Student: Let's start with the surface our nanobody covers on a fimbrial biogenesis chaperone from Escherichia coli. What does it offer a binder? Here are the two starting sequences.
Target: MNVPKKVDDAYKALIFSKSENQVHVKNPTPYYITMNDVKINEKSITSIKDFMVSPFSTLIIPEKNAKTISYSTINDYGGKTPTQNIKL
Starting nanobody: DVQLVESGGGLVQPGGSLRLSCAYSGSIGRIYFMDWYRQAPGKERELVAGITIDSTNYADSTNYADSVKGRFTISRDSAKNTVYLQMNSLKPEDTAVYYCNADFFRGGEVYNYWGQGTQVTVSS

Co-folded model of the target and the binder:
């Protein structure tokens, strides 16, 4: 069943998907979203260093066999948003 | 309400080609994502290709899973509200149900819609 998803905070709006060797982070909003403390399969990521996702863009993270991703974001005031845990 | 309908799946021999279509209707807005996903038997759903569409300009952005780069091409026909997945050099491992997906931001909210899927089978 196709159900619209309503999201009232930009950091919750990121959409995660995967392929065998990649995690794709889609930002469907008009806002820049900078992820912080990113872990895939509970491990910190070393394959990239820039976690800013531009408006209406997709960030690709090279990681094999990803099953989970956790992240927080940094808002425009330097504050850290709550950690989000996503099962891929 | 947005509706997506996939078509163009079928049975094809290795090395062959297919073109999938995703026709969409309803109010999507100015900027939106149209993606193809696939799910093979016993496997998790995975992204295949994506296109970001801005209906007010020509500069579409595309991305691909590594396993399909150089073989698959995502495109759109702005006159027909349709996104295509051209699939060349097909391999048995491309066998899956292929799904069209749309994401967009409207009125401060993210909307996500899925099609019903179309079967692609690559076999001798």
């Amino acid at each position: 069943m196709n159900v619209p998803k309503k999201v009232d905070d930009a950091y919750k709006a990121l959409i995660f998907s995967k392929s065998e060797n990649q995690v794709h982070v889609k930002n469907p909003t008009p806002y820049y979203i900078t992820m912080n403390d990113v872990k895939i399969n509970e491990k910190s990521i070393t394959s990239i260093k820039d976690f800013m996702v531009s408006p209406f863009s997709t960030l690709i993270i090279p990681e094999k066999n990803a099953k989970t991703i956790s992240y927080s974001t940094i808002n425009d005031y330097g504050g850290k948003t709550p950690t989000q845990n996503i099962k891929l | 309400d947005v509706q997506l309908v996939e078509s163009g799946g079928g049975l094809v021999q290795p090395g062959g080609s297919l073109r999938l279509s995703c026709a969409y209707s309803g109010s999507i807005g100015r900027i939106y994502f149209m993606d193809w996903y696939r799910q093979a038997p016993g496997k998790e759903r995975e992204l295949v290709a994506g296109i970001t569409i801005d209906s007010t300009n020509y500069a579409d952005s595309t991305n691909y899973a590594d396993s399909v780069k150089g073989r698959f091409t995502i495109s759109r026909d702005s006159a027909k509200n349709t996104v295509y997945l051209q699939m060349n050099s097909l391999k048995p491992e491309d066998t899956a149900v292929y799904y069209c997906n749309a994401d967009f931001f409207r009125g401060g909210e993210v909307y996500n819609y899925w099609g019903q899927g179309t079967q692609v089978t690559v076999s001798s």

Tutor: It is a mixed surface. The target's N-terminal loop brings Asn2, Pro4 and Lys6. Next to it lie strand residues Ile15, Ser17, Lys18 and Lys26, then a loop with Pro28, Thr29 and Pro30, and finally Phe56 and Ser57. So there are greasy patches with positive lysines between them. The nanobody reaches them mainly through two of its variable loops, CDR1 and CDR3, with help from its framework. Its residues are numbered straight along the chain, not by an antibody scheme. Structures and binding changes alike are computed, by a model that scores predicted interfaces; nothing here is measured.

Student: The first round is p.Gly108Val, in CDR3. Gly108 sits lightly against the target's Val7. What does a bulkier residue do?

Tutor: It is predicted to impair binding, so the starting design remains the baseline. The model finds no reliable placement for the variant, so there are no new contacts to read. Perhaps the added bulk is poorly tolerated where glycine had no side chain.

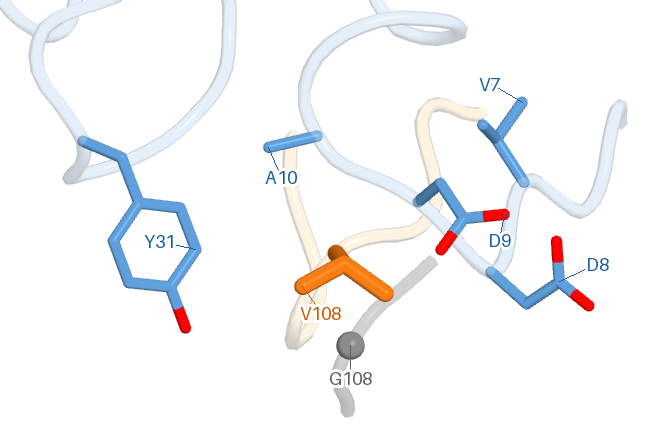
p.Gly108Val in close-up, with the old side chain gray, the new one orange and the target's Val7, Asp8, Asp9, Ala10 and Tyr31 blue. Each close-up shows one of several predicted models, with close polar atoms joined by dashes; only those that persist from model to model count as bonds in the text.

Student: Next is p.Tyr113Leu, near the end of CDR3. Tyr113 lightly touches the target's Asn2 and Pro4. Does leucine do the same job?

Tutor: The prediction is impaired binding, and the baseline is unchanged. Leu113 keeps only a slight contact with Asn2 and loses Pro4. The likely reason is that leucine lacks the broad aromatic ring that tyrosine can rest on a proline.

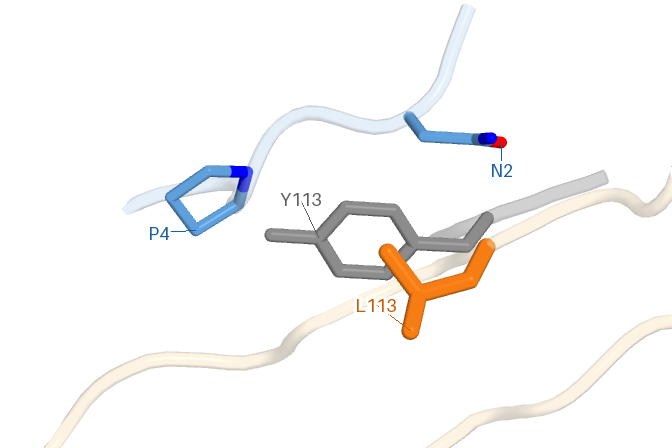
p.Tyr113Leu in close-up, with the target's Asn2 and Pro4.

Student: Then p.Asp103Gly, also in CDR3. In the baseline, Asp103 packs against the target's Ile15 and forms a salt bridge with its Lys26.

Tutor: Binding is predicted to be severely impaired, and the baseline stands. Glycine has no side chain to replace either contact, which probably explains much of the loss. The variant's own pose is too uncertain to show more.

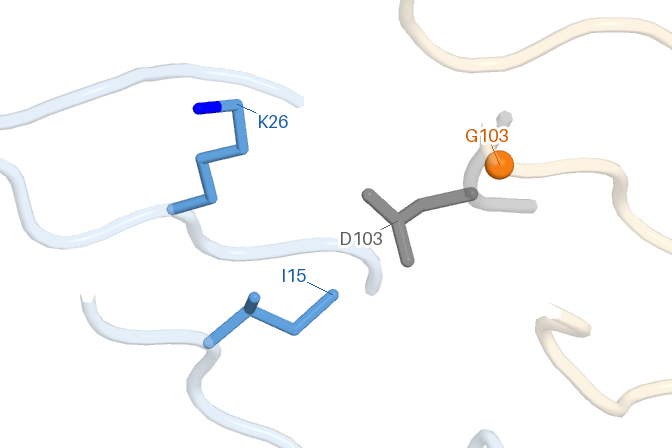
p.Asp103Gly in close-up, with the target's Ile15 and Lys26.

Student: The next round pairs p.Phe33Val in CDR1 with p.Phe105Trp in CDR3. Phe33 lies across the target's Lys26, Asn27, Pro28, Phe56 and Ser57, while Phe105 covers Thr29 and Pro30.

Tutor: Together they are predicted to impair binding drastically, so neither is kept. Valine is much smaller than phenylalanine and may leave part of that broad contact empty. Still, the mutations came as a pair and the pose is unreliable, so the loss can't be assigned to one of them.

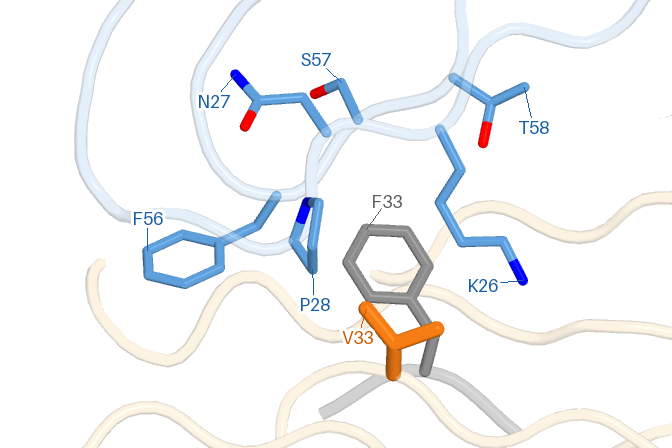
p.Phe33Val in close-up, with the target's Lys26, Asn27, Pro28, Phe56, Ser57 and Thr58.

Student: Another pair: p.Ile31Leu in CDR1, where Ile31 packs against the target's Phe56, and p.Val110Ile in CDR3, where Val110 meets Pro28. Both look conservative.

Tutor: Even so, the pair is predicted to impair binding severely, and the baseline holds. All four side chains are greasy, and without a dependable pose the contacts don't explain the size of the drop or which mutation matters more.

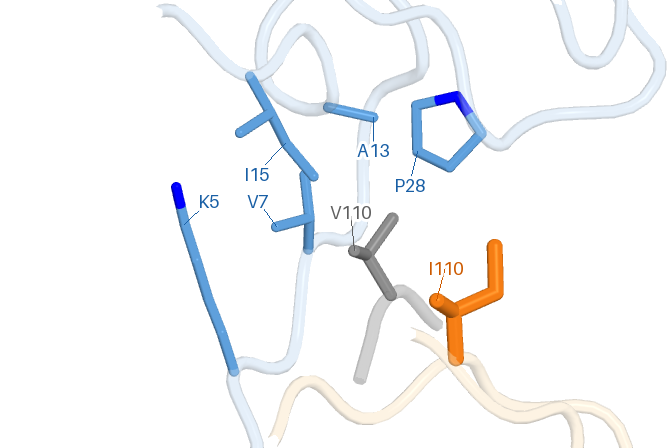
p.Val110Ile in close-up, with the target's Lys5, Val7, Ala13, Ile15 and Pro28.

Student: What about position 110 alone, with p.Val110Met?

Tutor: Predicted binding is about the same, so the baseline isn't replaced. Met110 still meets the target's Pro28 and also reaches Val7, Ala13 and Ile15, with a backbone-to-backbone hydrogen bond to Lys5. Methionine's longer side chain plausibly accounts for the extra reach, yet the wider contact brings no predicted gain.

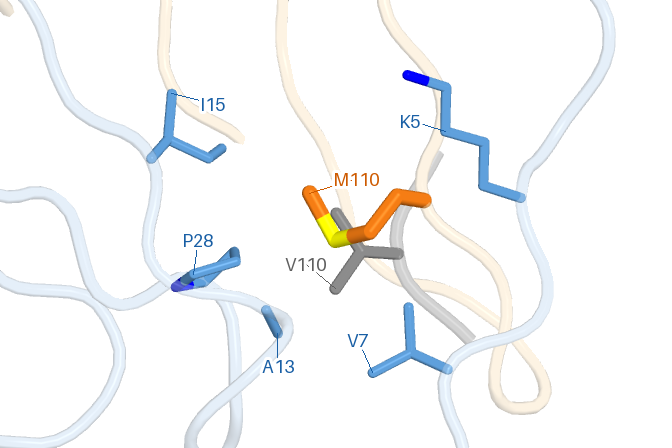
p.Val110Met in close-up, with the target's Lys5, Val7, Ala13, Ile15 and Pro28.

Student: Now p.Phe33Ser and p.Asp103Val together. That changes both the wide aromatic contact and the salt bridge to the target's Lys26.

Tutor: This pair is predicted to impair binding severely, and the baseline carries on. Serine is small and polar, so it probably can't replace phenylalanine's greasy contact with Pro28 and Phe56. Valine can't form a salt bridge either. How the loss divides between them is unknown.

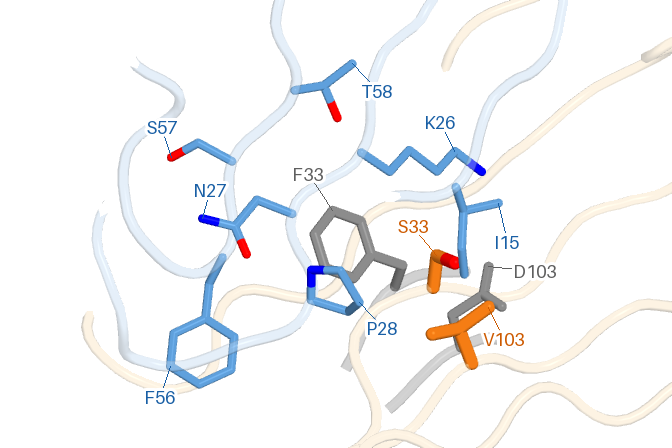
p.Phe33Ser and p.Asp103Val in close-up, with the target's Ile15, Lys26, Asn27, Pro28, Phe56, Ser57 and Thr58.

Student: Position 103 again, this time with the charge reversed: p.Asp103Arg.

Tutor: The model predicts a severe loss of binding, leaving the baseline in place. Arginine and the target's Lys26 are both positive, so a salt bridge has probably given way to repulsion. No trustworthy pose shows where the arginine goes.

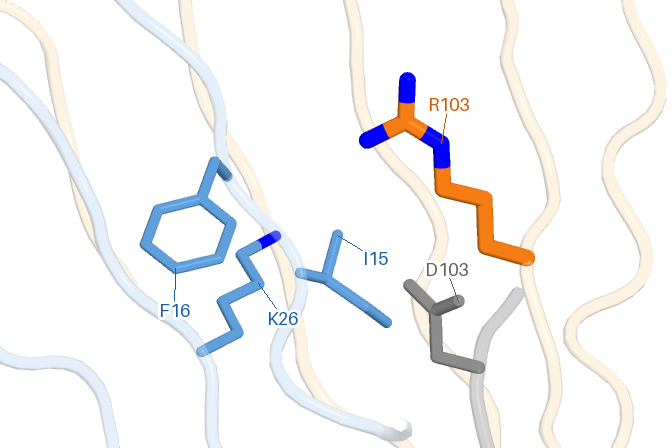
p.Asp103Arg in close-up, with the target's Ile15, Phe16 and Lys26.

Student: p.Phe33Tyr keeps the ring and adds only a hydroxyl. How does it do?

Tutor: Badly: it is predicted to impair binding severely, and Phe33 stays. The baseline contacts don't explain why so small a change costs so much, and the variant has no confident placement to consult.

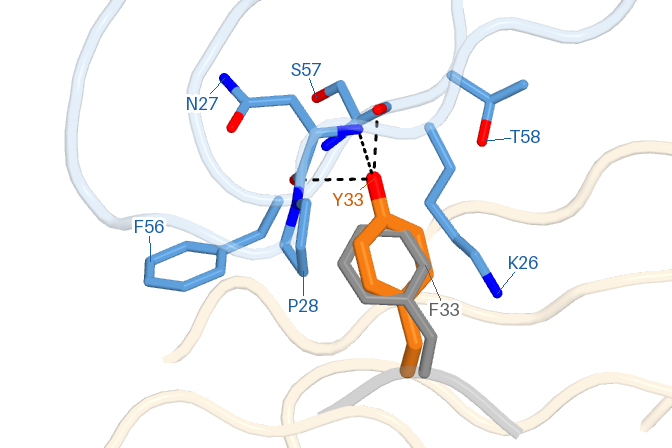
p.Phe33Tyr in close-up, with the target's Lys26, Asn27, Pro28, Phe56, Ser57 and Thr58.

Student: The next round is p.Ile31Arg, which puts a long, charged side chain where isoleucine meets the target's Phe56.

Tutor: This one is predicted to improve binding, and it becomes the new baseline. Arg31 still packs on Phe56; a positive group can sit favorably against an aromatic ring, which may be why it suits this spot. The nanobody's Phe105 also picks up the target's Pro28.

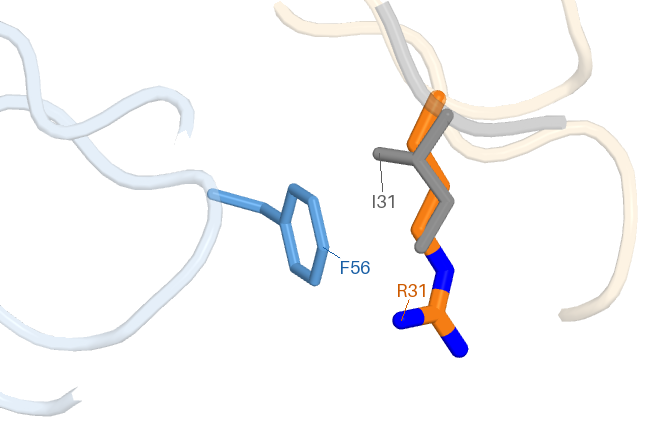
p.Ile31Arg in close-up, with the target's Phe56.

Student: With Arg31 in place, p.Asp35Trp comes next. Asp35, in CDR1, forms a salt bridge with the target's Lys26.

Tutor: Binding is predicted to be severely impaired, so the Arg31 design remains the baseline. Tryptophan is bulky and uncharged, so it can't pair with Lys26, and that is the probable cost. Its pose is unresolved.

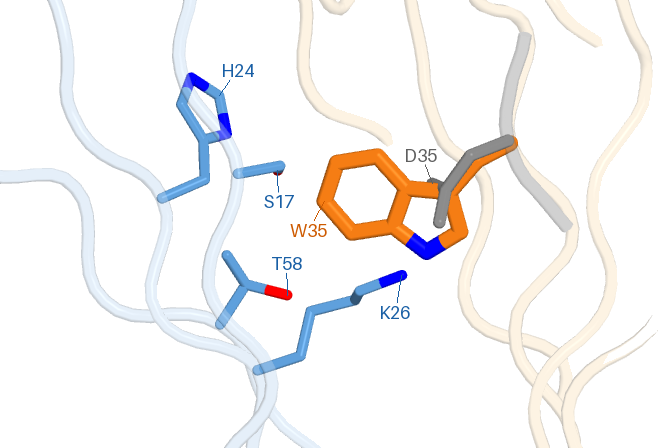
p.Asp35Trp in close-up, with the target's Ser17, His24, Lys26 and Thr58.

Student: Now a CDR3 pair: p.Asp103Leu and p.Glu109Ser. One removes the salt bridge to the target's Lys26, the other a residue packed against Lys6.

Tutor: The pair is predicted to improve binding, and both mutations enter the baseline. Leu103 packs on Ile15, Lys26 and Pro28, a neighborhood where a greasy side chain plausibly fits, while Asp35 keeps its own salt bridge to Lys26. Ser109 makes only light contacts, with Pro4, Lys5, Lys6 and Val7. Elsewhere, the nanobody's Tyr37 gains a hydrogen bond to the target's Ser17. The two mutations share the credit, since nothing separates them.

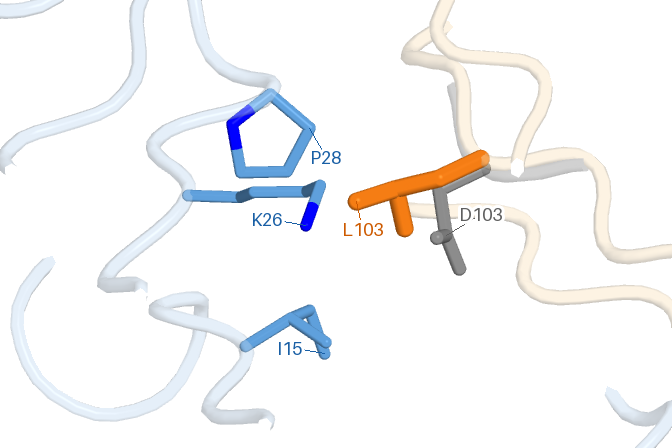
p.Asp103Leu in close-up, with the target's Ile15, Lys26 and Pro28.

Student: On that new baseline, p.Phe33Leu and p.Asp35Ala are made together.

Tutor: They are predicted to impair binding severely, and the baseline is kept. Leucine lacks the aromatic ring, and alanine lacks the charge that pairs with the target's Lys26. Either could plausibly hurt, but this round can't tell them apart, and the pose is not reliable.

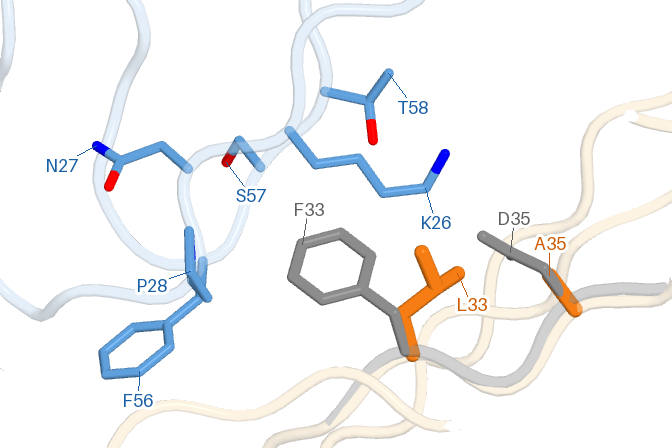
p.Phe33Leu and p.Asp35Ala in close-up, with the target's Lys26, Asn27, Pro28, Phe56, Ser57 and Thr58.

Student: Next, p.Phe105Leu. In the current baseline, Phe105 touches the target's Val7, Thr29 and Pro30.

Tutor: Predicted binding hardly changes, so Phe105 stays. Leu105 keeps only Thr29, as might be expected of a smaller side chain without a ring. The nanobody's Asn63 gains a hydrogen bond to the target's His24, which may offset some of that.

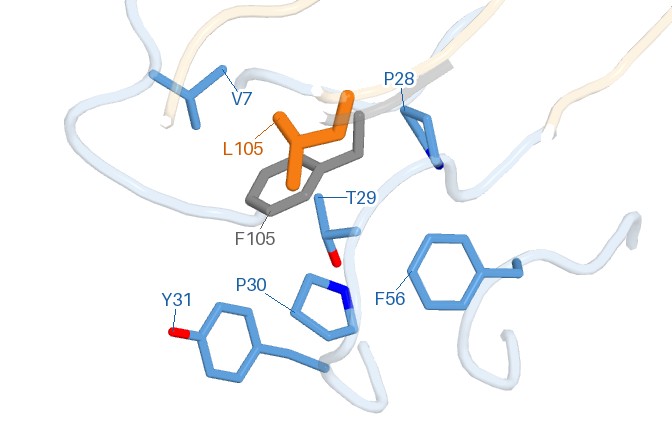
p.Phe105Leu in close-up, with the target's Val7, Pro28, Thr29, Pro30, Tyr31 and Phe56.

Student: p.Phe33Tyr returns, now alongside Arg31, Leu103 and Ser109. Does the setting matter?

Tutor: It seems to: this time binding is predicted to stay about the same, and the baseline keeps Phe33. Tyr33 retains every contact phenylalanine had and adds hydrogen bonds to the backbone of the target's Asn27 and Ser57. Why the hydroxyl is tolerated here and not earlier, the contacts don't say.

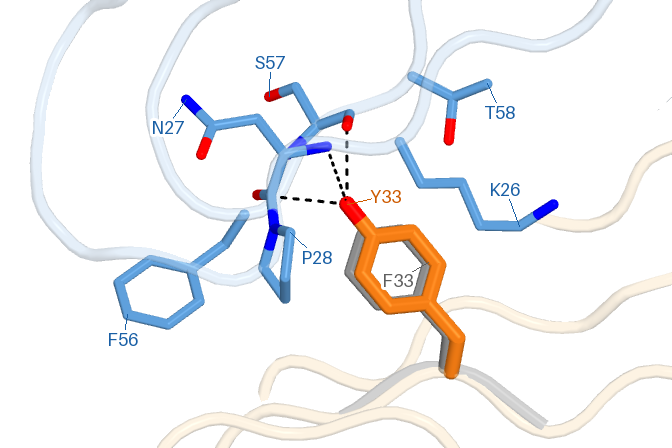
p.Phe33Tyr in close-up on the later baseline, with the target's Lys26, Asn27, Pro28, Phe56, Ser57 and Thr58.

Student: Then p.Arg31Trp together with p.Leu103Val.

Tutor: No real change in binding is predicted, and the baseline keeps Arg31 and Leu103. Trp31 still packs on the target's Phe56, and Val103 still meets Ile15, Lys26 and Pro28. Similar contacts probably explain the similar result, though one mutation could be masking the other.

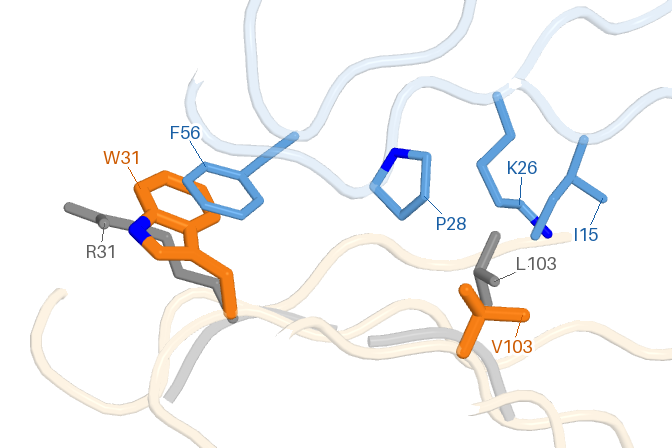
p.Arg31Trp and p.Leu103Val in close-up, with the target's Ile15, Lys26, Pro28 and Phe56.

Student: p.Asp35Ala now comes by itself.

Tutor: Alone, it is predicted to impair binding severely, so Asp35 stays in the baseline. Alanine can't form the salt bridge with the target's Lys26, the likeliest cause, although the variant's pose is uncertain.

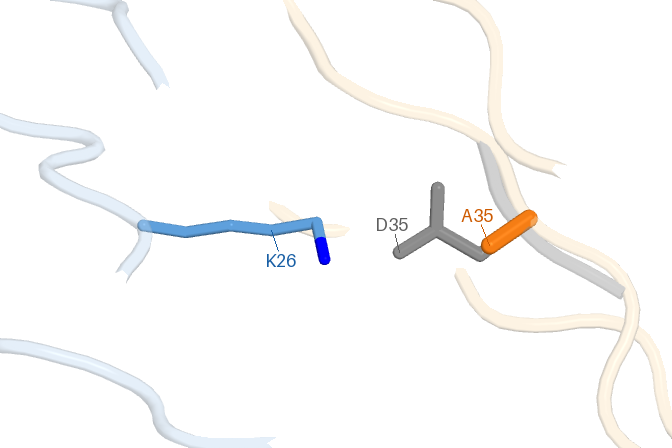
p.Asp35Ala in close-up, with the target's Lys26.

Student: And p.Phe105Tyr, beside the target's Thr29 and Pro30?

Tutor: It is predicted to improve binding by a large margin, and it joins the baseline. Tyr105 packs on Ala13, Pro28, Thr29 and Pro30, giving up Val7. Around it, the nanobody's Val110 shifts from Pro28 to Ala13 and Ile15, and Tyr113 gains Val3. Tyrosine keeps the ring and adds a polar group, which may suit this mixed patch, but the contacts don't fully account for so large a gain.

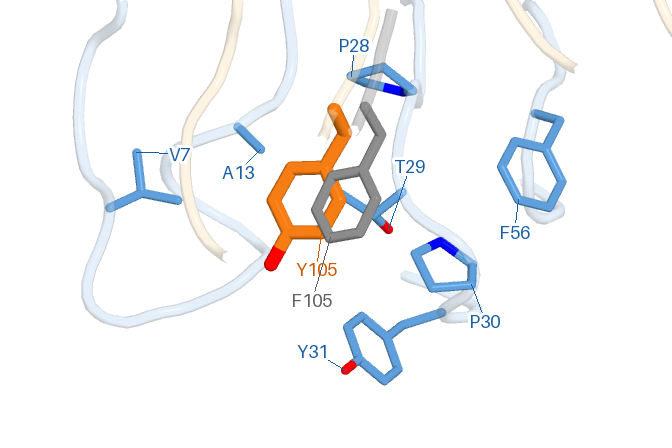
p.Phe105Tyr in close-up, with the target's Val7, Ala13, Pro28, Thr29, Pro30, Tyr31 and Phe56.

Student: So which design is the overall best?

Tutor: This last one, carrying Arg31, Leu103, Tyr105 and Ser109. Its binding is predicted to be far better than the starting design's.
Best nanobody: DVQLVESGGGLVQPGGSLRLSCAYSGSIGRRYFMDWYRQAPGKERELVAGITIDSTNYADSTNYADSVKGRFTISRDSAKNTVYLQMNSLKPEDTAVYYCNALFYRGGSVYNYWGQGTQVTVSS

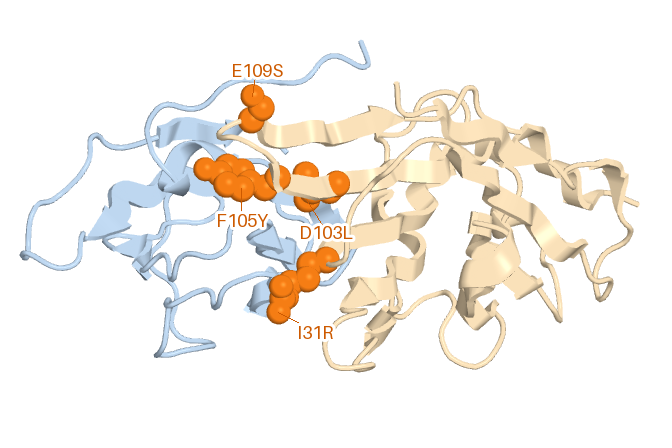
The whole complex, with the target pale blue, the nanobody pale orange and the side chains that differ from the start shown as orange spheres.

Student: What, then, does this target want from a binder?

Tutor: The predictions favor a negative charge facing the target's Lys26: Asp35 does this, and losing it alone is costly. They favor an aromatic residue at 33, across Pro28 and Phe56. Phenylalanine is the safer choice, since tyrosine is tolerated only in the later setting; valine, serine and leucine appear only in pairs that fare badly.

At 31, arginine against Phe56 is favored. At 103, a greasy side chain near Ile15 and Pro28 looks suitable, though leucine's gain is shared with Ser109; glycine and arginine are best avoided there. At 105, tyrosine stands out, while phenylalanine and leucine come out alike. Keep Gly108 and Tyr113, since the one replacement tried at each is predicted to weaken binding. Position 110 accepts valine or methionine.